Student: What is the starting design, and how does it sit on its target, a putative phage integrase from Termititenax?

Target: MKICNETEIKKLFGDRKTPSETLYYMALCYYSALRVSEALQYDGSNIITGKGGHERFVYFSKEAEKYAADVNSKQLTRHAIYNRVYRASARALGYGISPHDLRRSRATVLYKKTHNISKIQMLLGHKDASTTFQYIIYEENDVEKTYRFCFSR

Starting minibinder, 64 residues: QEEIRERLLEIMLESEEGDESVIREMVEIVAEVKGLSEEQIESLADAALDDDDIYDEFMRYALQ

Predicted structure:
């Protein structure tokens, strides 16, 4: 599992070899924290239906708007998105990541800035805060250890 | 095993096509190590197709 900081995110999105349709899906997975399947079905609506039939609001950031052009030029599959994100990250960062790593990285960044687990739950579409805590990794290991102790059984 | 992870990564990177065939092949490689039955392989492959969280668990083997 990899957590990217904001500097690494800027490097990733700044890679000139990454196609615009790949950048679009990366932006949905990072800035909107969508699952890949949700990003593939995203139609510009402010509401998506996620895992378990749950509806939630989609936060559409100004950063993601940069990458919205030409999304219809090529339909990608889930596998293609995983492949392309790995290759783009290996090229830009020196190590490969998944779209799910982008979603986790966004949750981690927002938690560090707000300390508001309920907002992160809403962004991620989680019903249970314990699921959201599993997505959040602190570089300060004390909180991670406490969380795992509380929920590991 | 590191060899298994390298095989999974190679499968993921081989092409952008064949989402179902890719995930089934990856499940079969893991199943070989874990001793899963054919029914368990089918059930797990079906779950990975429908659930990104399960799909990502297989990709984590390839990335780690």
């Amino acid at each position: 599992m990899k957590i990217c900081n904001e500097t690494e995110i800027k490097k990733l999105f700044g890679d000139r070899k990454t196609p615009s349709e790949t950048l679009y899906y990366m932006a949905l997975c990072y800035y909107s924290a969508l699952r890949v399947s949700e990003a593939l079905q995203y139609d510009g609506s402010n509401i998506i239906t996620g895992k378990g039939g749950h509806e939630r609001f989609v936060y559409f950031s100004k950063e993601a708007e940069k990458y919205a052009a030409d999304v219809n030029s090529k339909q990608l599959t889930r596998h293609a998105i995983y492949n392309r994100v790995y290759r783009a990250s290996a090229r830009a960062l020196g190590y490969g990541i998944s779209p799910h790593d982008l979603r986790r990285s966004r949750a981690t960044v927002l938690y560090k800035k707000t300390h508001n687990i309920s907002k992160i739950q809403m962004l991620l579409g989680h019903k249970d805060a314990s699921t959201t805590f599993q997505y959040i990794i602190y570089e300060e290991n004390d909180v991670e250890k406490t969380y795992r102790f509380c929920f590991s059984r | 095993q590191e060899e298994i992870r390298e095989r999974l990564l190679e499968i993921m990177l081989e092409s952008e096509e064949g989402d179902e065939s890719v995930i089934r092949e990856m499940v079969e490689i893991v199943a070989e190590v874990k001793g899963l039955s054919e029914e368990q392989i089918e059930s797990l492959a079906d779950a990975a197709l429908d659930d990104d969280d399960i799909y990502d668990e297989f990709m984590r083997y390839a990335l780690q």

Tutor: The structures and outcomes we discuss come from a structural model, so they are plausible predictions that no measurement has verified. The binder's first helix lays Leu9, Met12 and Leu13 against a target helix bearing His79, Asn83, Tyr86 and Arg87. Its fourth helix rests Tyr55 and Met59 on target Tyr82, while several acidic binder residues pair with target Lys51, Arg78, Arg84 and Arg104. Each step makes one or more swaps in the parent, the best design so far.

Student: What does L9F+L49E do, in the first and third helices?

Tutor: It is predicted to destabilize the complex, and no reliable pose emerges. In the parent, Leu9 lies against target Tyr86, and the backbone of Leu49 hydrogen-bonds to target Arg78. A bulkier ring or a new charge could disturb the packing, but the swaps cannot be judged separately.

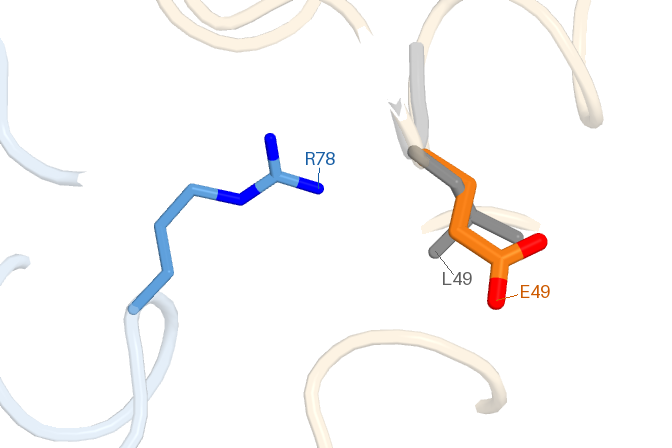
L49E near target Arg78, overlaid on the parent's pose, with the old side chain gray, the new one orange and target residues blue. Only one of the repeated predictions is pictured each time, with dashes for its possible hydrogen bonds; some don't hold up in repeat predictions, and the text doesn't count them.

Student: And D51W, in the loop before the fourth helix?

Tutor: The modelled interface deteriorates, and the binder's placement becomes uncertain. Binder Asp51 forms a salt bridge with target Lys51. Tryptophan is large and uncharged, so it probably suits this spot poorly.

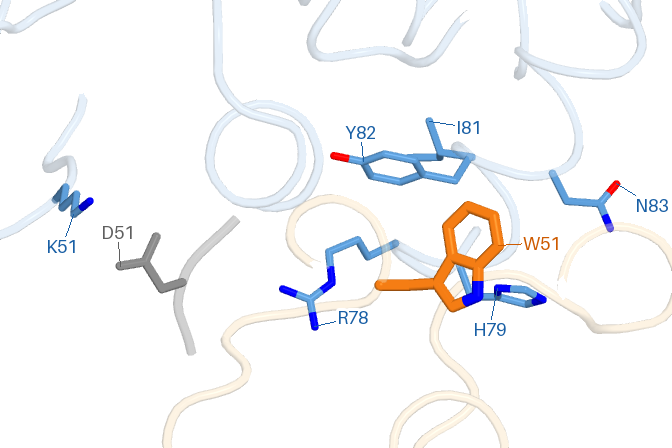
D51W overlaid on the parent's pose, with target Lys51, Arg78, His79 and Tyr82.

Student: How about R60D, in the fourth helix?

Tutor: This swap is predicted to stabilize the complex greatly. Arg60 holds a positive charge close to target Arg104, whereas Asp60 forms a salt bridge with it and hydrogen-bonds to target His100. Turning repulsion into attraction seems to outweigh having the target's acidic Asp101 nearby. This design becomes the parent.

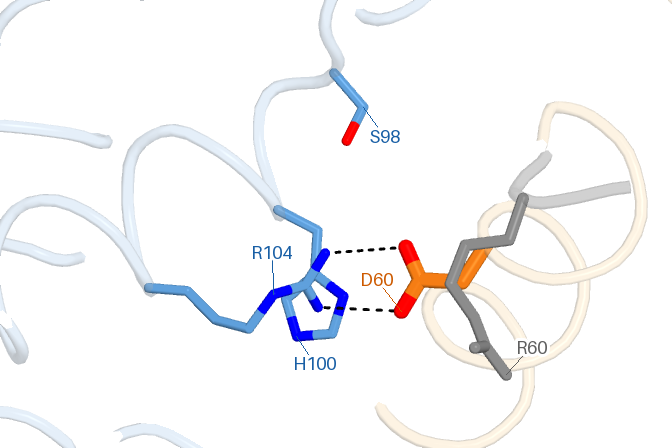
R60D with target Ser98, His100 and Arg104.

Student: What comes of R5V+L13V+Y55M?

Tutor: The modelled interface deteriorates sharply, leaving no dependable pose. Arg5 has no steady partner in the parent, but Leu13 nestles against target Asn83, Tyr86 and Arg87, and Tyr55 against target Arg78 and Tyr82. A shorter valine and a ringless methionine may cover those surfaces less well, though no single swap can be blamed.

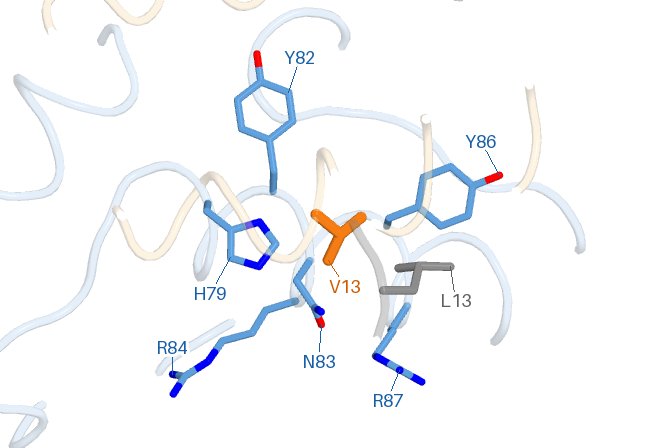
L13V overlaid on the parent's pose, with target Asn83, Tyr86 and Arg87.

Student: What about M12L+D19E+Y55F, spread over three helices?

Tutor: Together they are predicted to stabilize the complex. Leu12 keeps methionine's contacts with target Tyr82 and Asn83, trading Tyr86 for His79. Where Asp19 only rests on target Thr77, the longer Glu19 also forms a salt bridge with Arg78 and hydrogen-bonds to the backbone of Arg78 and His79. Phe55 gives up tyrosine's hydrogen bond to that His79 backbone but lies against target Arg78, His79 and Tyr82. The gain belongs to the set, and all three swaps carry forward.

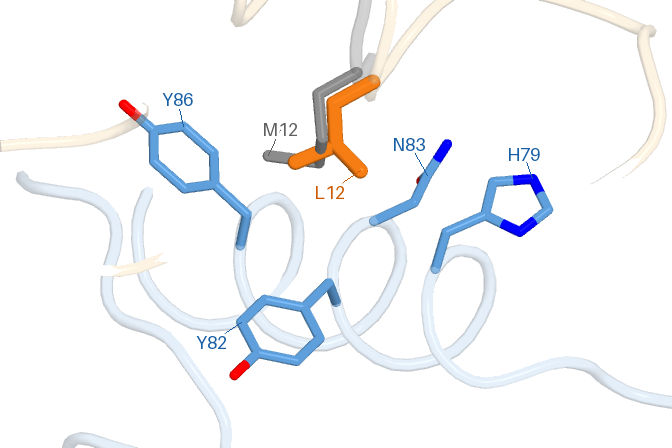
M12L with target His79, Tyr82, Asn83 and Tyr86.

Student: And D56H+D60E, both in the fourth helix?

Tutor: A large destabilization is predicted. His56 preserves aspartate's contacts with target Tyr82 and His100. Glu60, however, loses the salt bridge to target Arg104 and hydrogen-bonds to Ser98 instead of His100, while staying near the target's acidic Asp101. The longer side chain may misplace the charge, although removing the acid at 56 could also contribute.

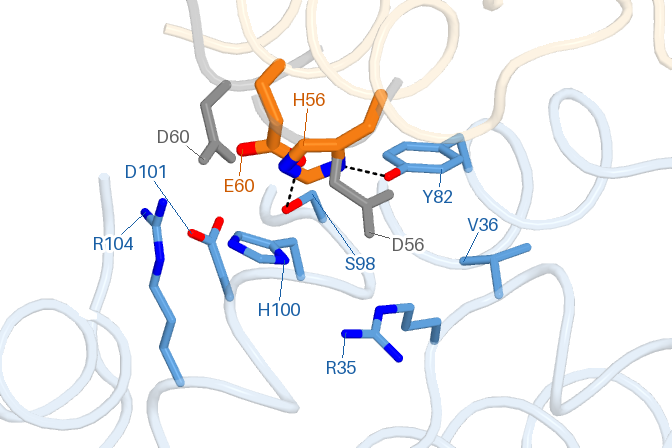
D56H+D60E with target Tyr82, Ser98, His100, Asp101 and Arg104.

Student: How does E19W fare, in the second helix?

Tutor: The modelled interface deteriorates severely, and the binder finds no convincing position. Tryptophan cannot reproduce Glu19's salt bridge to target Arg78 or accept hydrogen bonds from the target backbone as a carboxylate does. Its bulk may also be hard to accommodate.

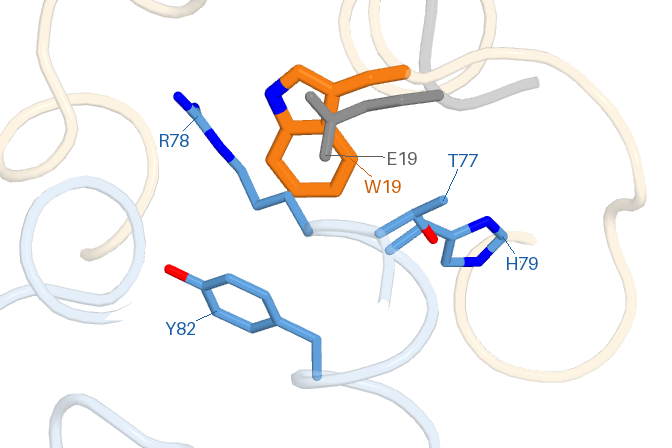
E19W overlaid on the parent's pose, with target Thr77, Arg78, His79 and Tyr82.

Student: What happens with F58I, in the fourth helix?

Tutor: It is predicted to destabilize the complex greatly. Phe58 has no steady target contact and Ile58 merely grazes target Phe151, so their contacts do not explain the loss. Perhaps the ring supports the binder's own fold.

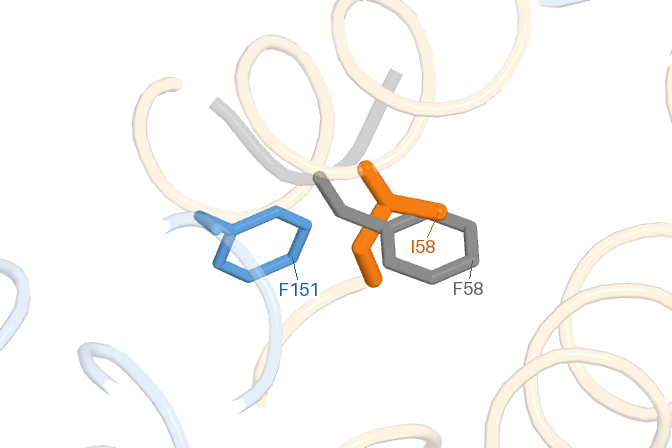
F58I near target Phe151, with the parent overlaid on the new pose.

Student: And three neighbours at once, D51F+D52M+D53G?

Tutor: The modelled interface deteriorates heavily, with no trustworthy pose. In the parent, Asp51 pairs with target Lys51, Asp53 with target Arg35 and Lys51, and Asp52 with target Arg78 while hydrogen-bonding to Ser37. The swaps strip these acids from a positively charged patch, a likely cause, and glycine may also loosen the helix.

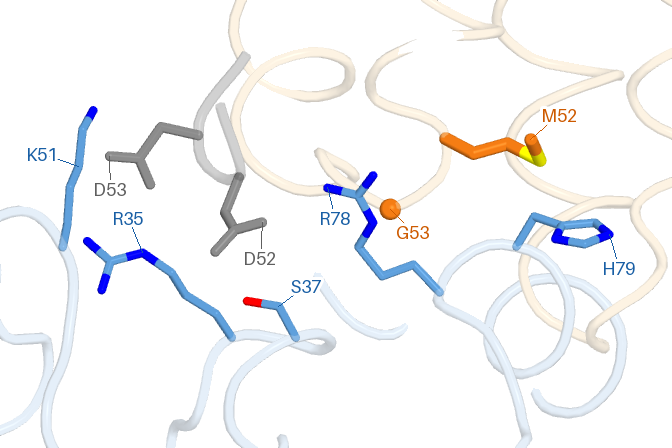
D52M+D53G overlaid on the parent's pose, with target Arg35, Ser37, Lys51 and Arg78.

Student: What does L63I do, near the binder's C-terminus?

Tutor: The modelled interface is essentially unchanged in quality, although the pose shifts. Leu63 only brushes target Tyr82, and Ile63 lightly touches target Tyr82, Tyr86 and Ser98. Such marginal contact may explain why either isomer serves. The parent keeps leucine.

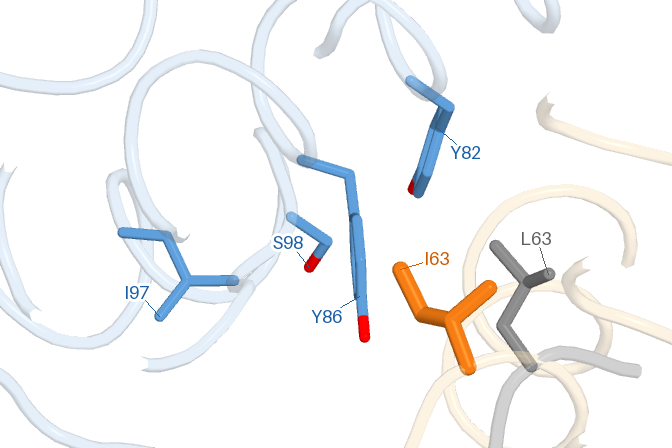
L63I with target Tyr82, Tyr86, Ile97 and Ser98.

Student: What about E19D, restoring the starting residue?

Tutor: The prediction is a strong destabilization. Asp19 retains the salt bridge to target Arg78 and the hydrogen bond to the His79 backbone. Yet it no longer bonds to the Arg78 backbone or lies snugly against either residue, and binder Phe55 loses contact with His79 too. Charge alone seems insufficient here, with glutamate's extra methylene supplying the reach.

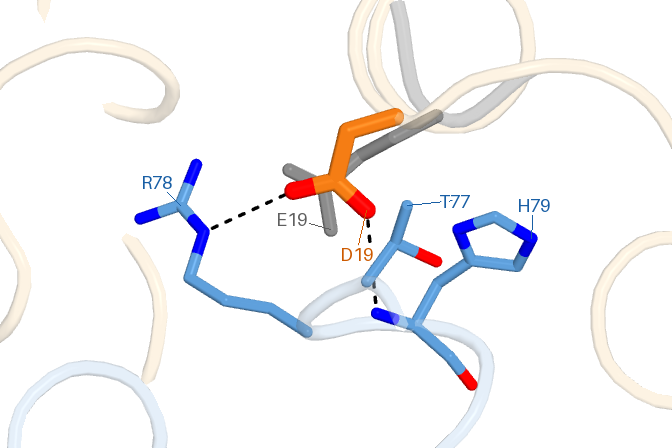
E19D with target Thr77, Arg78 and His79.

Student: How does L13D fare, in the first helix?

Tutor: It is predicted to destabilize the complex. Asp13 makes a salt bridge with target Arg87 and a hydrogen bond to Asn83, but gives up leucine's packing on target Asn83, Tyr86 and Arg87. Binder Glu14 also loses its own bridge to Arg87. Nonpolar coverage appears to be worth more here than the new charge pair.

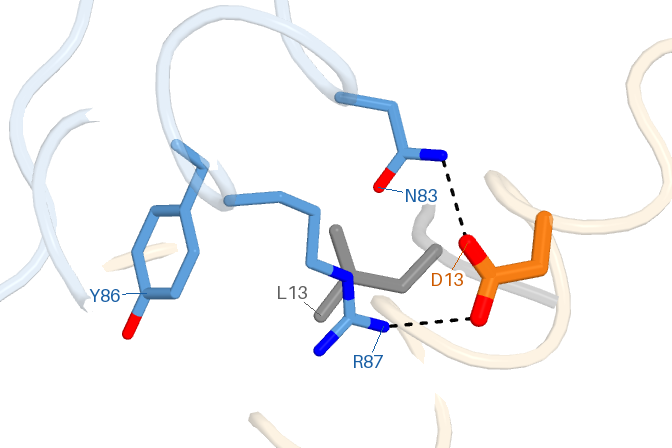
L13D with target Asn83, Tyr86 and Arg87.

Student: And E14Q+E57L, in the first and fourth helices?

Tutor: The modelled interface improves. Gln14 surrenders glutamate's salt bridge to target Arg87 and just skims Asn83, while position 57 has no steady target contact before or after, so neither explains the gain directly. Nearby, binder Ser15 gains a backbone hydrogen bond to target His79, and Glu16 settles onto target Ala80 and Arg84. A better seated loop may be the reason. Both swaps join the parent.

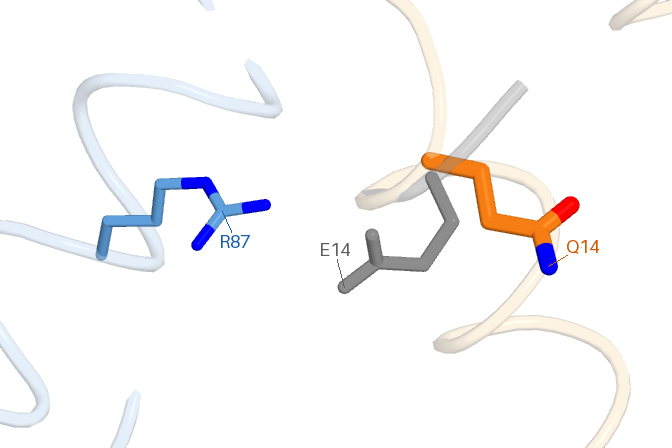
E14Q with target Arg87.

Student: What follows from E16A, in the loop after the first helix?

Tutor: The complex is predicted to be destabilized. Alanine has no lasting target contact, so Glu16's salt bridge with target Arg84 and its packing on Ala80 and Arg84 disappear. Ser15's hydrogen bond to target His79 goes too, suggesting that the glutamate anchors this loop.

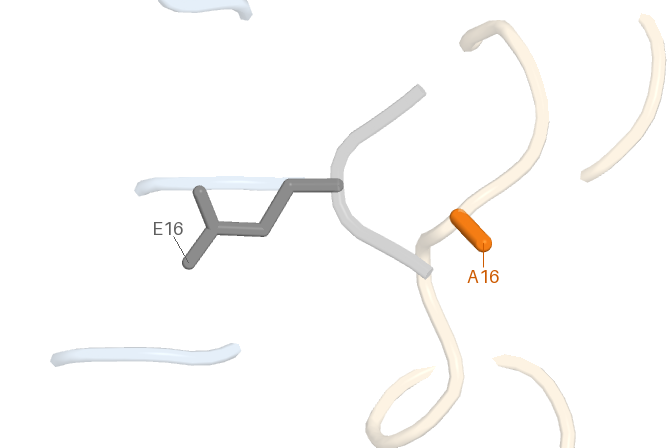
E16A, with the parent overlaid on the new pose and no target residue close enough to be drawn.

Student: How about E17I+D52E+D60N?

Tutor: The modelled interface deteriorates greatly, and the pose is left in doubt. Glu17 hardly meets the target, touching His79 only lightly. A longer acid at 52 may fit poorly between target Ser37 and Arg78, and neutral Asn60 cannot form a salt bridge with target Arg104. Their separate contributions are unknown.

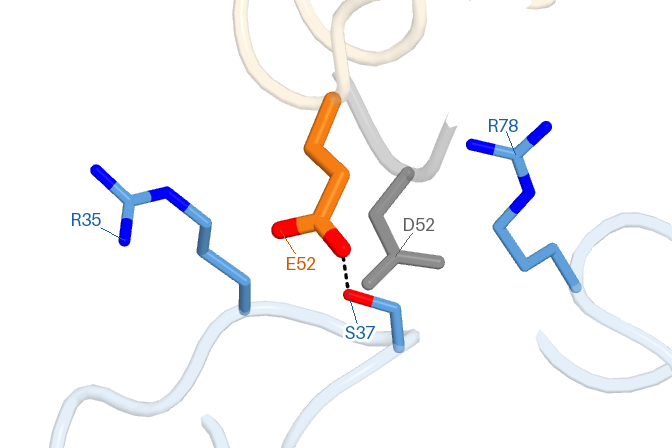
D52E with target Arg35, Ser37 and Arg78.

Student: And F55Y+D60R, restoring two starting residues?

Tutor: They are predicted to destabilize the complex severely, and no clear pose remains. Arginine replaces Asp60's attraction to target Arg104 with probable repulsion. Tyrosine adds a hydroxyl where Phe55 meets target Arg78, His79 and Tyr82, possibly crowding Glu19. The starting design holds a pose with both residues, so their effect seems to depend on the surrounding sequence.

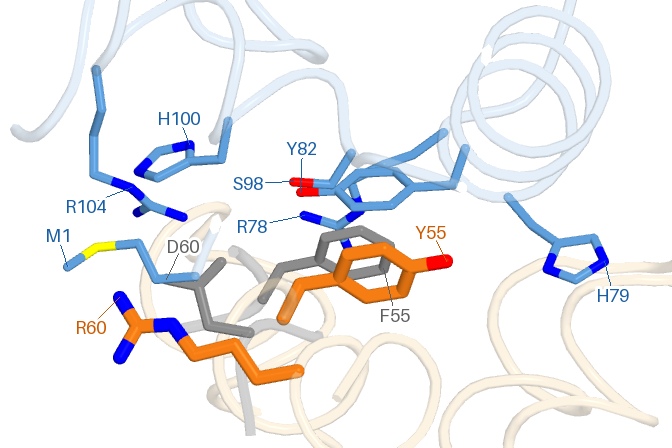
F55Y+D60R with target Arg78, His79, Tyr82, His100 and Arg104.

Student: Which design comes out best overall?

Tutor: The one carrying M12L+E14Q+D19E+Y55F+E57L+R60D. Its predicted interface is confident and greatly improved over the start.

Final sequence: QEEIRERLLEILLQSEEGEESVIREMVEIVAEVKGLSEEQIESLADAALDDDDIFDLFMDYALQ

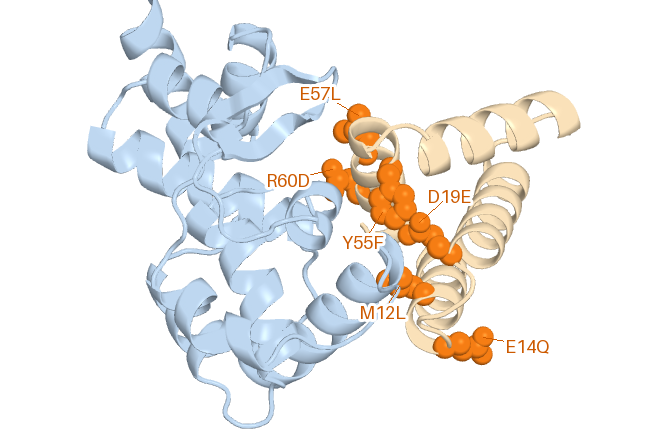
The whole final complex, with the target pale blue, the binder pale orange and side chains that differ from the start as orange spheres.

Student: So what does this target want from a binder?

Tutor: The predictions favor nonpolar packing along the target helix from Arg78 to Arg87, flanked by well placed acids. Binder Leu9, Leu12, Leu13, Phe55 and Met59 supply that packing, though only Leu13 is tested alone. Among the acids, the clearest preferences are glutamate at 19 for target Arg78 and the adjoining backbone, aspartate at 60 for target His100 and Arg104, Glu16 for target Arg84, and Asp51 for target Lys51. Asp52, Asp53 and Asp56 also look worth keeping, on evidence from combined swaps only.

The predictions disfavor a positive charge at 60, tryptophan at 19 or 51, a shortened acid at 19, and aspartate at 13, even though it gains a salt bridge. Position 63 tolerates leucine or isoleucine, whereas Phe58 is best retained despite having no steady contact with the target.